# Antibody Fv variants against an Actinomycetes winged helix DNA-binding protein

The target is a winged helix DNA-binding protein from Actinomycetes.

Target sequence: MDDKLEVAMKEAVSAVPAQPESVDWLTFARDRRDDGNTTMFMAMRSVMRLQQHMTSVLERELKEHFEMNLTDFLMLKTLQMSDDGTRLLSRVAWHLLVHATTVTIATDRLEVRGLLYRHAHPRDRRARCVTITEEGRAVVDSATEKLGGCGFGMPGLDAGTARTLVELLAPVRRTAGDLDRSH

Starting Fv, numbered sequentially along each chain: VH: EVQLVESGGGLVQPGRSLRLSCTASGFNFRFYYMSWVRQAPGKGLEWVAEISLLVDGAHTEYAESVKGRFTISRDDSKSIVYLQMNSLRTEDTALYYCTRVEEHESRRGGLLYYYMDVWGKGTTVTVSS VL: DIQMTQSPSSVSASVGDRVTITCRASQSISTYLNWYQQKPGKAPKLLIYAASSLQSGVPSRFSGSGSGTDFTLTISSLQPEDFASYFCQQDYEGTYTFGGGTKVEME

Modelled complex:
């Protein structure tokens, strides 16, 4: 890795034109030896960069128009997509893959706004449920429309290509244990 | 590979304390309830204690036989569940299993089922004079 | 405390036999009932949850039935690897109780 990274850095420096980021990766990919580590690094870097761009766009739109952050939106969206608007708080946390404190803070904020409410599970007092309200559904409908207008931060990605992306990522997510939870 | 590895068992005198640890690997620990189950030599299974998720407030439940003496806790940053056993008695002598508790949420009616789908090999606690 | 009573405490059977194990709860527990298998010197293994749901990787010769207070585990055609102890366990209302176990041994 270190030898190959050193070579790639040398070539990136020597081939820098007016657009350094795109040239850096084009040069790096073009000079790749037959070694899977370079390709894996590029895949990782591409996913991380896209995630950063999507988060920036989505957070800005949500804050400006809805006074909420991405976690807030994803909580409401997860509840909206459920059959009866109700999920275990633990399942929402699993879908969002964030720290418990983040989920608790978002839940408190959304509940104060009347967009969801928290209640004990009728069969297990240890389990907490959250249920989206009608106002919450209206907010998430409007937010979804707004974010859809900007391609959810992925401009130029059509529905067919998005479907293919989901399919390509599924095996990796399953191996990581991200898809193994029973529904 | 999903694994639970218990440690901390041993021989102790009545009235003393022990702390058991269970190290989890191969799954996303913070999304699972964890339990302890014990089995006295030649006897059946007895549930001891359970801890829920941090996101739910880390609620604990105990069998009546250990309530007030045992404390279950979890450290999600280390993927470890603990069982602090105080005021040990000879009847606490057993093989102590750590278990992962899976939940199944029914889509209709909000039914919630719990079952122990992964077990460790256990760690032996012997309480005798 | 919900008490779980298993019967029989042991059964002698031959390969190919149909084996039925019963579990009774001291109060209604709806379908909140699980079944585990334990071989000597090994940890228990989950077979059935929610009274009748077969855990992934468990052979279809195992089945569970019942609701309320009376539950049954059935092995439709006993195999050599099925000689073991079997335990029921309730998961009603946030506590668990195991049955006393049923030992299935070779006749």
């Amino acid at each position: 890795m270190d030898d190959k990274l050193e070579v790639a850095m040398k070539e990136a420096v020597s081939a820098v034109p007016a657009q350094p980021e795109s040239v850096d990766w084009l040069t790096f990919a073009r000079d790749r030896r037959d070694d899977g580590n370079t390709t894996m690094f590029m895949a990782m870097r591409s996913v991380m960069r896209l995630q950063q761009h999507m988060t920036s766009v989505l957070e800005r739109e949500l804050k400006e128009h809805f006074e909420m952050n991405l976690t807030d939106f994803l909580m409401l969206k997860t509840l909206q997509m459920s059959d009866d608007g109700t999920r275990l708080l633990s399942r929402v946390a699993w879908h969002l893959l964030v720290h418990a404190t983040t989920v608790t803070i978002a839940t408190d904020r959304l509940e104060v706004r009347g967009l969801l409410y928290r209640h004990a599970h009728p069969r297990d007092r240890r389990a907490r449920c959250v249920t989206i309200t009608e106002e919450g559904r209206a907010v998430v409908d409007s937010a979804t429309e707004k974010l859809g207008g900007c391609g959810f931060g992925m401009p130029g990605l059509d529905a067919g290509t998005a479907r293919t992306l989901v399919e390509l990522l599924a095996p990796v997510r399953r191996t990581a244990g991200d898809l193994d939870r029973s529904h | 590979e999903v694994q639970l590895v218990e440690s901390g068992g041993g021989l102790v005198q009545p009235g003393r304390s022990l702390r058991l640890s269970c190290t989890a690997s191969g799954f996303n620990f913070r999304f699972y309830y964890m339990s302890w189950v014990r089995q006295a030599p030649g006897k059946g299974l007895e549930w001891v204690a359970e801890i829920s998720l941090l996101v739910d407030g880390a609620h604990t439940e105990y069998a009546e036989s250990v309530k007030g003496r045992f404390t279950i806790s979890r450290d999600d940053s280390k993927s470890i569940v603990y069982l602090q056993m105080n005021s040990l008695r000879t009847e606490d002598t057993a093989l102590y299993y750590c278990t992962r508790v899976e939940e199944h949420e029914s889509r209709r009616g909000g039914l919630l089922y719990y079952y122990m789908d992964v077990w460790g090999k256990g760690t032996t606690v012997t309480v005798s004079s | 405390d919900i008490q779980m009573t298993q019967s029989p405490s042991s059964v002698s059977a031959s390969v190919g036999d149909r084996v039925t194990i019963t579990c009774r709860a001291s109060q209604s527990i709806s379908t909140y009932l699980n079944w585990y298998q334990q071989k000597p010197g090994k940890a228990p293994k989950l077979l059935i949850y929610a009274a009748s749901s077969l855990q992934s990787g468990v052979p279809s010769r195992f089945s569970g039935s019942g609701s309320g207070t009376d539950f049954t585990l059935t092995i439709s055609s006993l195999q050599p690897e099925d000689f073991a102890s079997y335990f029921c366990q309730q998961d009603y209302e946030g506590t668990y109780t195991f049955g006393g176990g049923t030992k299935v041994e070779m006749e």

All structures are computer models, and all binding effects are predicted from them rather than measured.

## Heavy-chain E105G

In predicted binding, the E105G variant is about level with the starting design. Heavy-chain Glu105, in CDR-H3, forms a salt bridge with target Arg87 and rests against target Leu88, whereas glycine makes no lasting contact. These interactions appear dispensable here, and the start remains the running best.

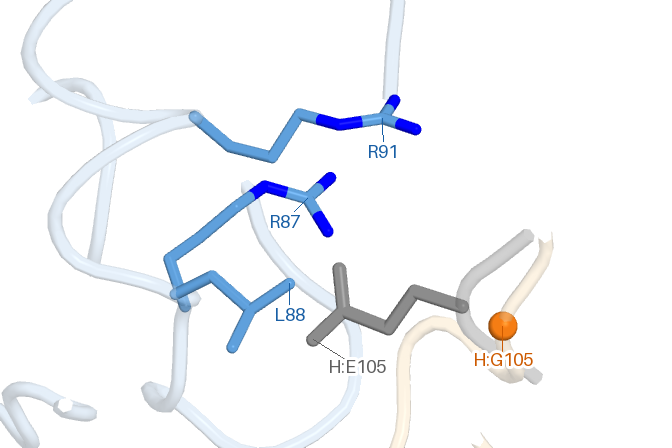
Heavy-chain E105G, with the old side chain in gray, the new residue in orange and target Arg87, Leu88 and Arg91 in blue. Here and below, any dashes link polar atoms that lie close in one sampled model; some don't hold up in repeat predictions, and the text doesn't count them.

## Heavy-chain Y114H

The design bearing Y114H is predicted to bind far better than the running best. In CDR-H3, tyrosine touches and hydrogen-bonds to target Asp124, while histidine does both with target Arg126. Light-chain Tyr96 also gains a hydrogen bond to that arginine. The smaller ring may let both chains fit more closely around it. Y114H is carried forward.

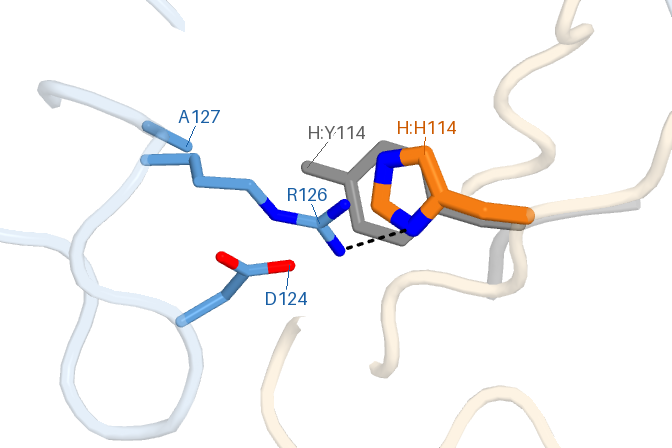
Heavy-chain Y114H with target Asp124, Arg126 and Ala127.

## Heavy-chain Y33R

Y33R is expected to make binding weaker than in the running best. Heavy-chain Tyr33, in CDR-H1, lies against target Arg126. Arginine gains a salt bridge to target Asp124 but brings positive charge close to Arg126, and heavy-chain His114 loses its contacts there. These costs may outweigh the new pairing, and the replacement is dropped.

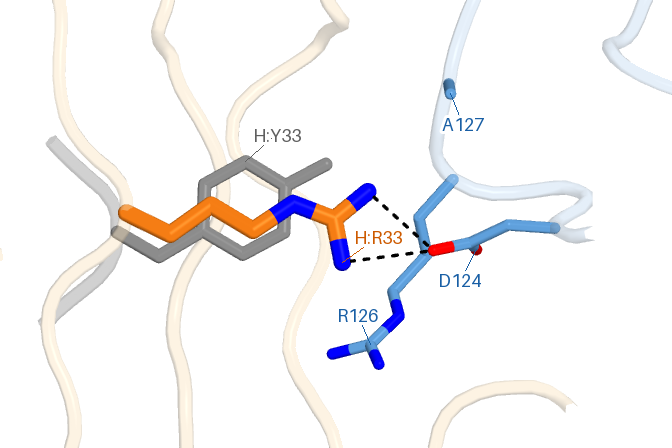
Heavy-chain Y33R with target Asp124, Arg126 and Ala127.

## Heavy-chain F31L

For F31L, the prediction is much weaker binding than the running best. Heavy-chain Phe31, in CDR-H1, covers target Ala93, Trp94 and Leu97, and its backbone hydrogen-bonds to target Arg181. Leucine retains only the tryptophan contact, which suggests that this hydrophobic patch needs the breadth of an aromatic ring. Phenylalanine stays.

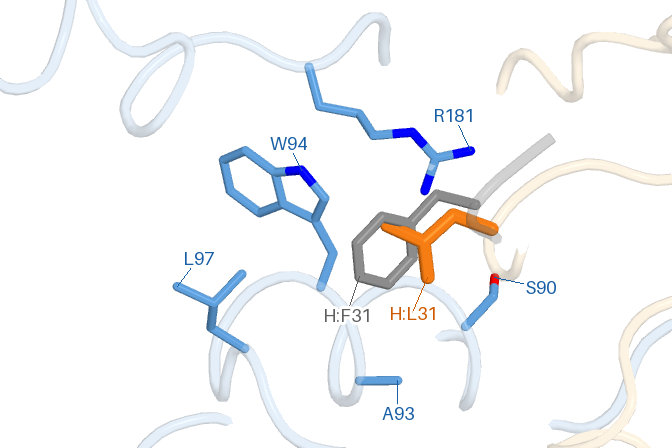
Heavy-chain F31L with target Ala93, Trp94, Leu97 and Arg181.

## Heavy-chain V55N

In modelled binding, the V55N variant is severely impaired relative to the running best. Heavy-chain Val55, in CDR-H2, sits among the target's helical residues Leu89, Ala93, Ala100 and Val103. The asparagine variant cannot be placed reliably, so its contacts are unknown, but a polar amide probably suits this nonpolar site poorly. Valine is retained.

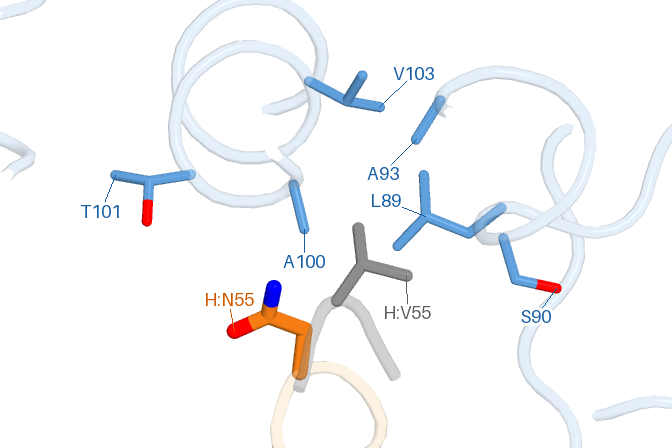
Heavy-chain V55N with target Leu89, Ala93, Ala100 and Val103.

## Heavy-chain G110Y

The design bearing G110Y is predicted to hold the target better than the running best. The CDR-H3 glycine makes a backbone hydrogen bond to target His121, whereas tyrosine leans on target Pro122 and Arg123. Heavy-chain Gly109 takes over the histidine bond, and heavy-chain Glu105 and Arg108 gain salt bridges to target Arg91 and Asp83, respectively. Both the added ring and an adjusted loop may contribute. G110Y joins Y114H in the running best.

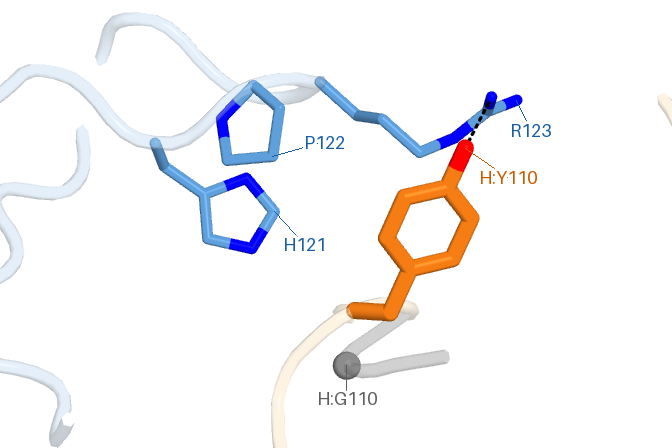
Heavy-chain G110Y with target His121, Pro122 and Arg123.

## Heavy-chain Y33R and Y110G with light-chain Y96W

Together, Y33R, Y110G and Y96W are expected to leave binding far weaker than in the running best. Heavy-chain Arg33 again pairs with target Asp124 beside the like-charged Arg126, and heavy-chain Gly110 only grazes target His121 and Arg123. In CDR-L3, light-chain Trp96 lacks the tyrosine's hydrogen bond to target Arg126, and heavy-chain His114 loses its own. The decline cannot be assigned to one replacement, and the set is dropped.

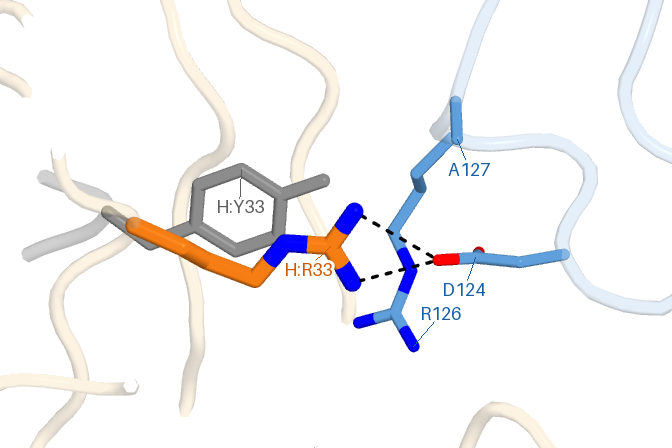
Heavy-chain Y33R with target Asp124, Arg126 and Ala127.

## Heavy-chain Y33R in the Tyr110 background

For Y33R alone, the computed result is weaker binding than the running best. Like the tyrosine, arginine contacts target Arg126, and it adds a hydrogen bond to that residue's backbone and a salt bridge to target Asp124. However, heavy-chain His114 disengages from target Arg126, and heavy-chain Tyr110 from target Pro122. Charge repulsion and these losses plausibly cancel the gains. The running best stands.

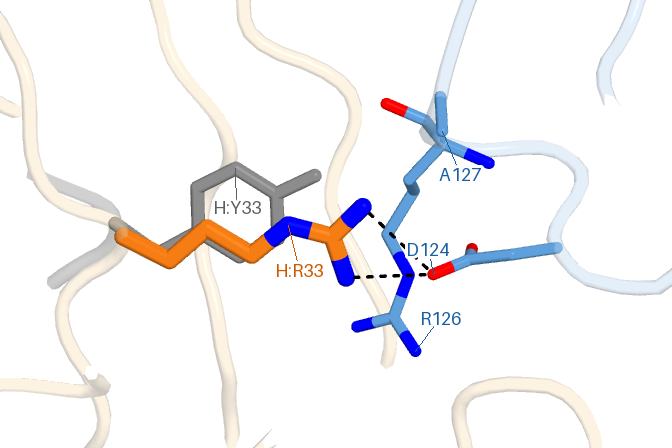
Heavy-chain Y33R beside target Asp124, Arg126 and Ala127.

## Heavy-chain Y33R, Y110G and L112A

In predicted binding, the variant combining Y33R, Y110G and L112A improves on the running best. Heavy-chain Arg33 pairs with target Asp124, still close to Arg126, and heavy-chain Gly110 trades the tyrosine's packing for a backbone hydrogen bond to target His121. In CDR-H3, heavy-chain Leu112 presses against target Leu88 and His121, while alanine only brushes Leu88. Heavy-chain Glu50 and Ser52 gain packing against target Arg126.

Only L112A separates this design from the first, lower-ranked Y33R variant, so alanine appears helpful in this background. Its own contacts do not explain why, although less bulk may let neighboring residues settle. All three replacements are carried forward.

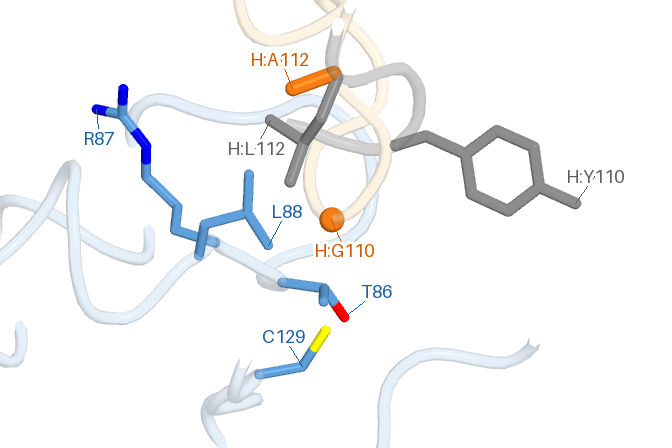
Heavy-chain Y110G and L112A with target Thr86, Arg87, Leu88 and Cys129, the old binder overlaid on the new pose.

## Heavy-chain N28S

The design bearing N28S is predicted to bind about as well as the running best. Heavy-chain Asn28, in CDR-H1, scarcely reaches target Leu97, and serine has no persistent contact. The position seems peripheral, and asparagine stays.

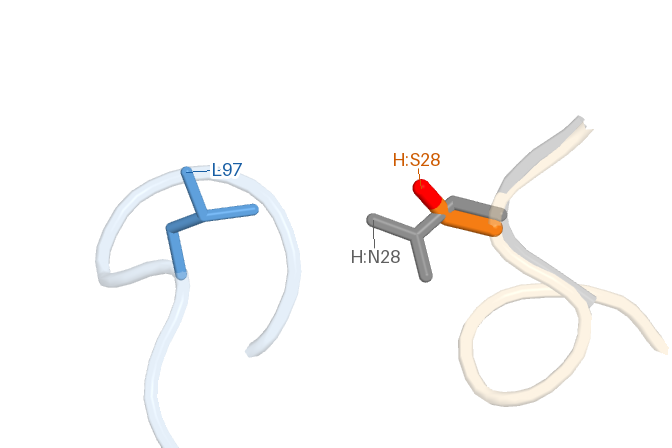
Heavy-chain N28S with target Leu97.

## Heavy-chain E50Q

E50Q is expected to lower affinity relative to the running best. Heavy-chain Glu50, in CDR-H2, lies against target Arg126 and forms a salt bridge with it, whereas glutamine makes only marginal contact. The side chains are similar in size, so the lost negative charge is the likely cause. Glutamate is retained.

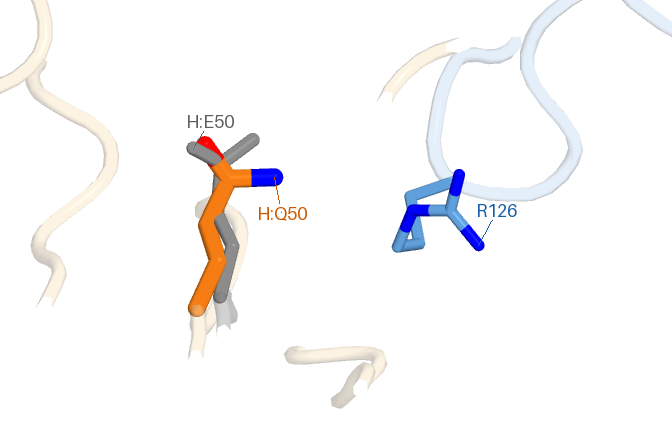
Heavy-chain E50Q with target Arg126.

## Heavy-chain G110I

For G110I, the prediction is weaker binding than the running best. Isoleucine keeps the backbone hydrogen bond to target His121, so the local contacts do not explain the result. Farther away, heavy-chain Leu54, Glu102 and His104 lose packing against target Ala100, Arg181 and His183, respectively, perhaps reflecting a shifted pose. Glycine stays.

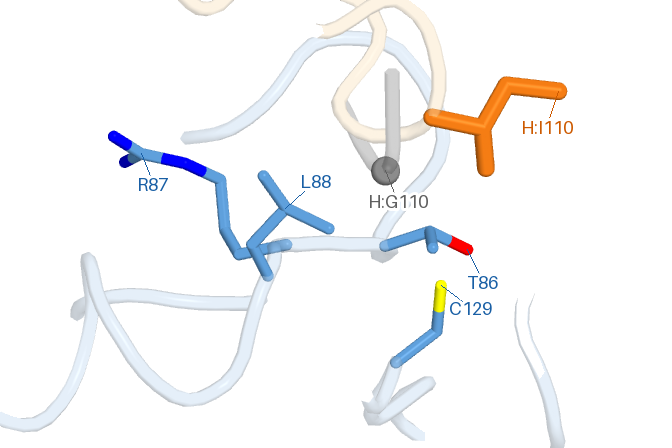
Heavy-chain G110I with target Thr86, Arg87, Leu88 and Cys129.

## Heavy-chain F31Y, Y32M and R107E

In modelled binding, the variant with F31Y, Y32M and R107E falls far below the running best. Heavy-chain Tyr31 preserves the aromatic packing and hydrogen-bonds to the backbone of target Val98, but loses the bond to target Arg181. Heavy-chain Met32 gives up the tyrosine's contact with that same arginine.

In CDR-H3, heavy-chain Arg107 holds target Asp83 through packing, a salt bridge and a backbone hydrogen bond. Glutamate hardly reaches it, plausibly because the acids repel. No replacement can be singled out, and none is kept.

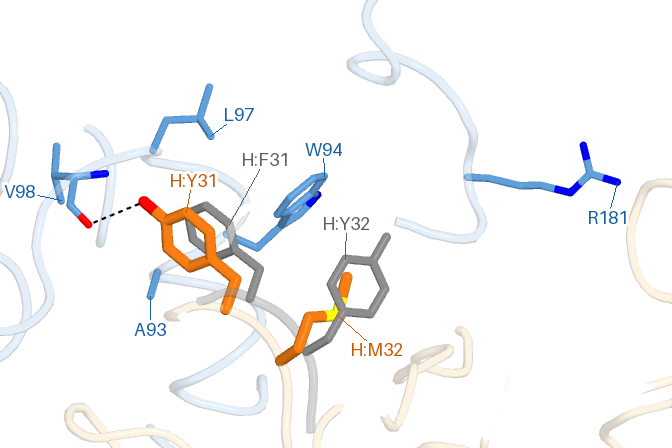
Heavy-chain F31Y and Y32M with target Ala93, Trp94, Leu97, Val98 and Arg181.

## Heavy-chain G109L

The design bearing G109L is predicted to bind less well than the running best. This CDR-H3 glycine only skims target Ser82 and Thr86, while leucine packs against Thr86 and makes a backbone hydrogen bond to target Asp84. However, heavy-chain Arg107 loses its backbone bond to target Asp83, and heavy-chain Leu54 and Glu103 lose packing against target Ala100 and Arg91. The added bulk may displace the loop, and the replacement is dropped.

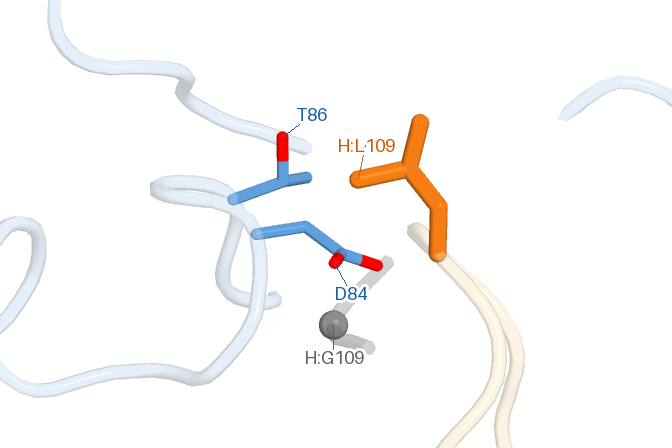
Heavy-chain G109L with target Asp84 and Thr86, the old binder overlaid on the new pose.

## Final design and target preferences

The best design overall carries heavy-chain Y33R, L112A and Y114H. It has a confidently modelled interface and is predicted to bind far better than the start.

Final sequence: VH: EVQLVESGGGLVQPGRSLRLSCTASGFNFRFYRMSWVRQAPGKGLEWVAEISLLVDGAHTEYAESVKGRFTISRDDSKSIVYLQMNSLRTEDTALYYCTRVEEHESRRGGLAYHYMDVWGKGTTVTVSS VL: DIQMTQSPSSVSASVGDRVTITCRASQSISTYLNWYQQKPGKAPKLLIYAASSLQSGVPSRFSGSGSGTDFTLTISSLQPEDFASYFCQQDYEGTYTFGGGTKVEME

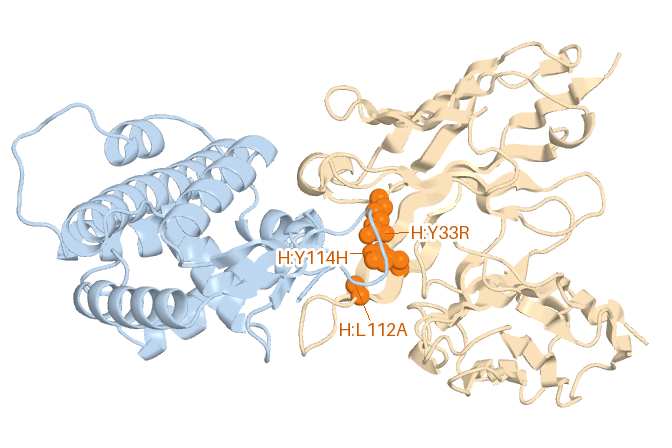
The final complex, with the target in pale blue, the binder in pale orange and side chains that differ from the start as orange spheres.

The predictions favor nonpolar side chains against the target's helical surface: phenylalanine at heavy-chain position 31 and valine at 55. Near target Arg126, they favor an acid at heavy-chain position 50 and histidine over tyrosine at 114, although that histidine has no steady target contact in the final model. Heavy-chain Tyr32 and Arg107 also seem worth keeping, though they are tested only in combination.

Arginine at heavy-chain position 33 is favored only in the design with a small alanine at 112. At heavy-chain position 110, tyrosine helps in one background, while glycine beats isoleucine in another. Heavy-chain positions 28 and 105 tolerate the smaller residues tried. Within the heavy chain, the predictions argue against losing the ring at 31, neutralizing 50, placing a polar amide at 55 or adding bulk at 109.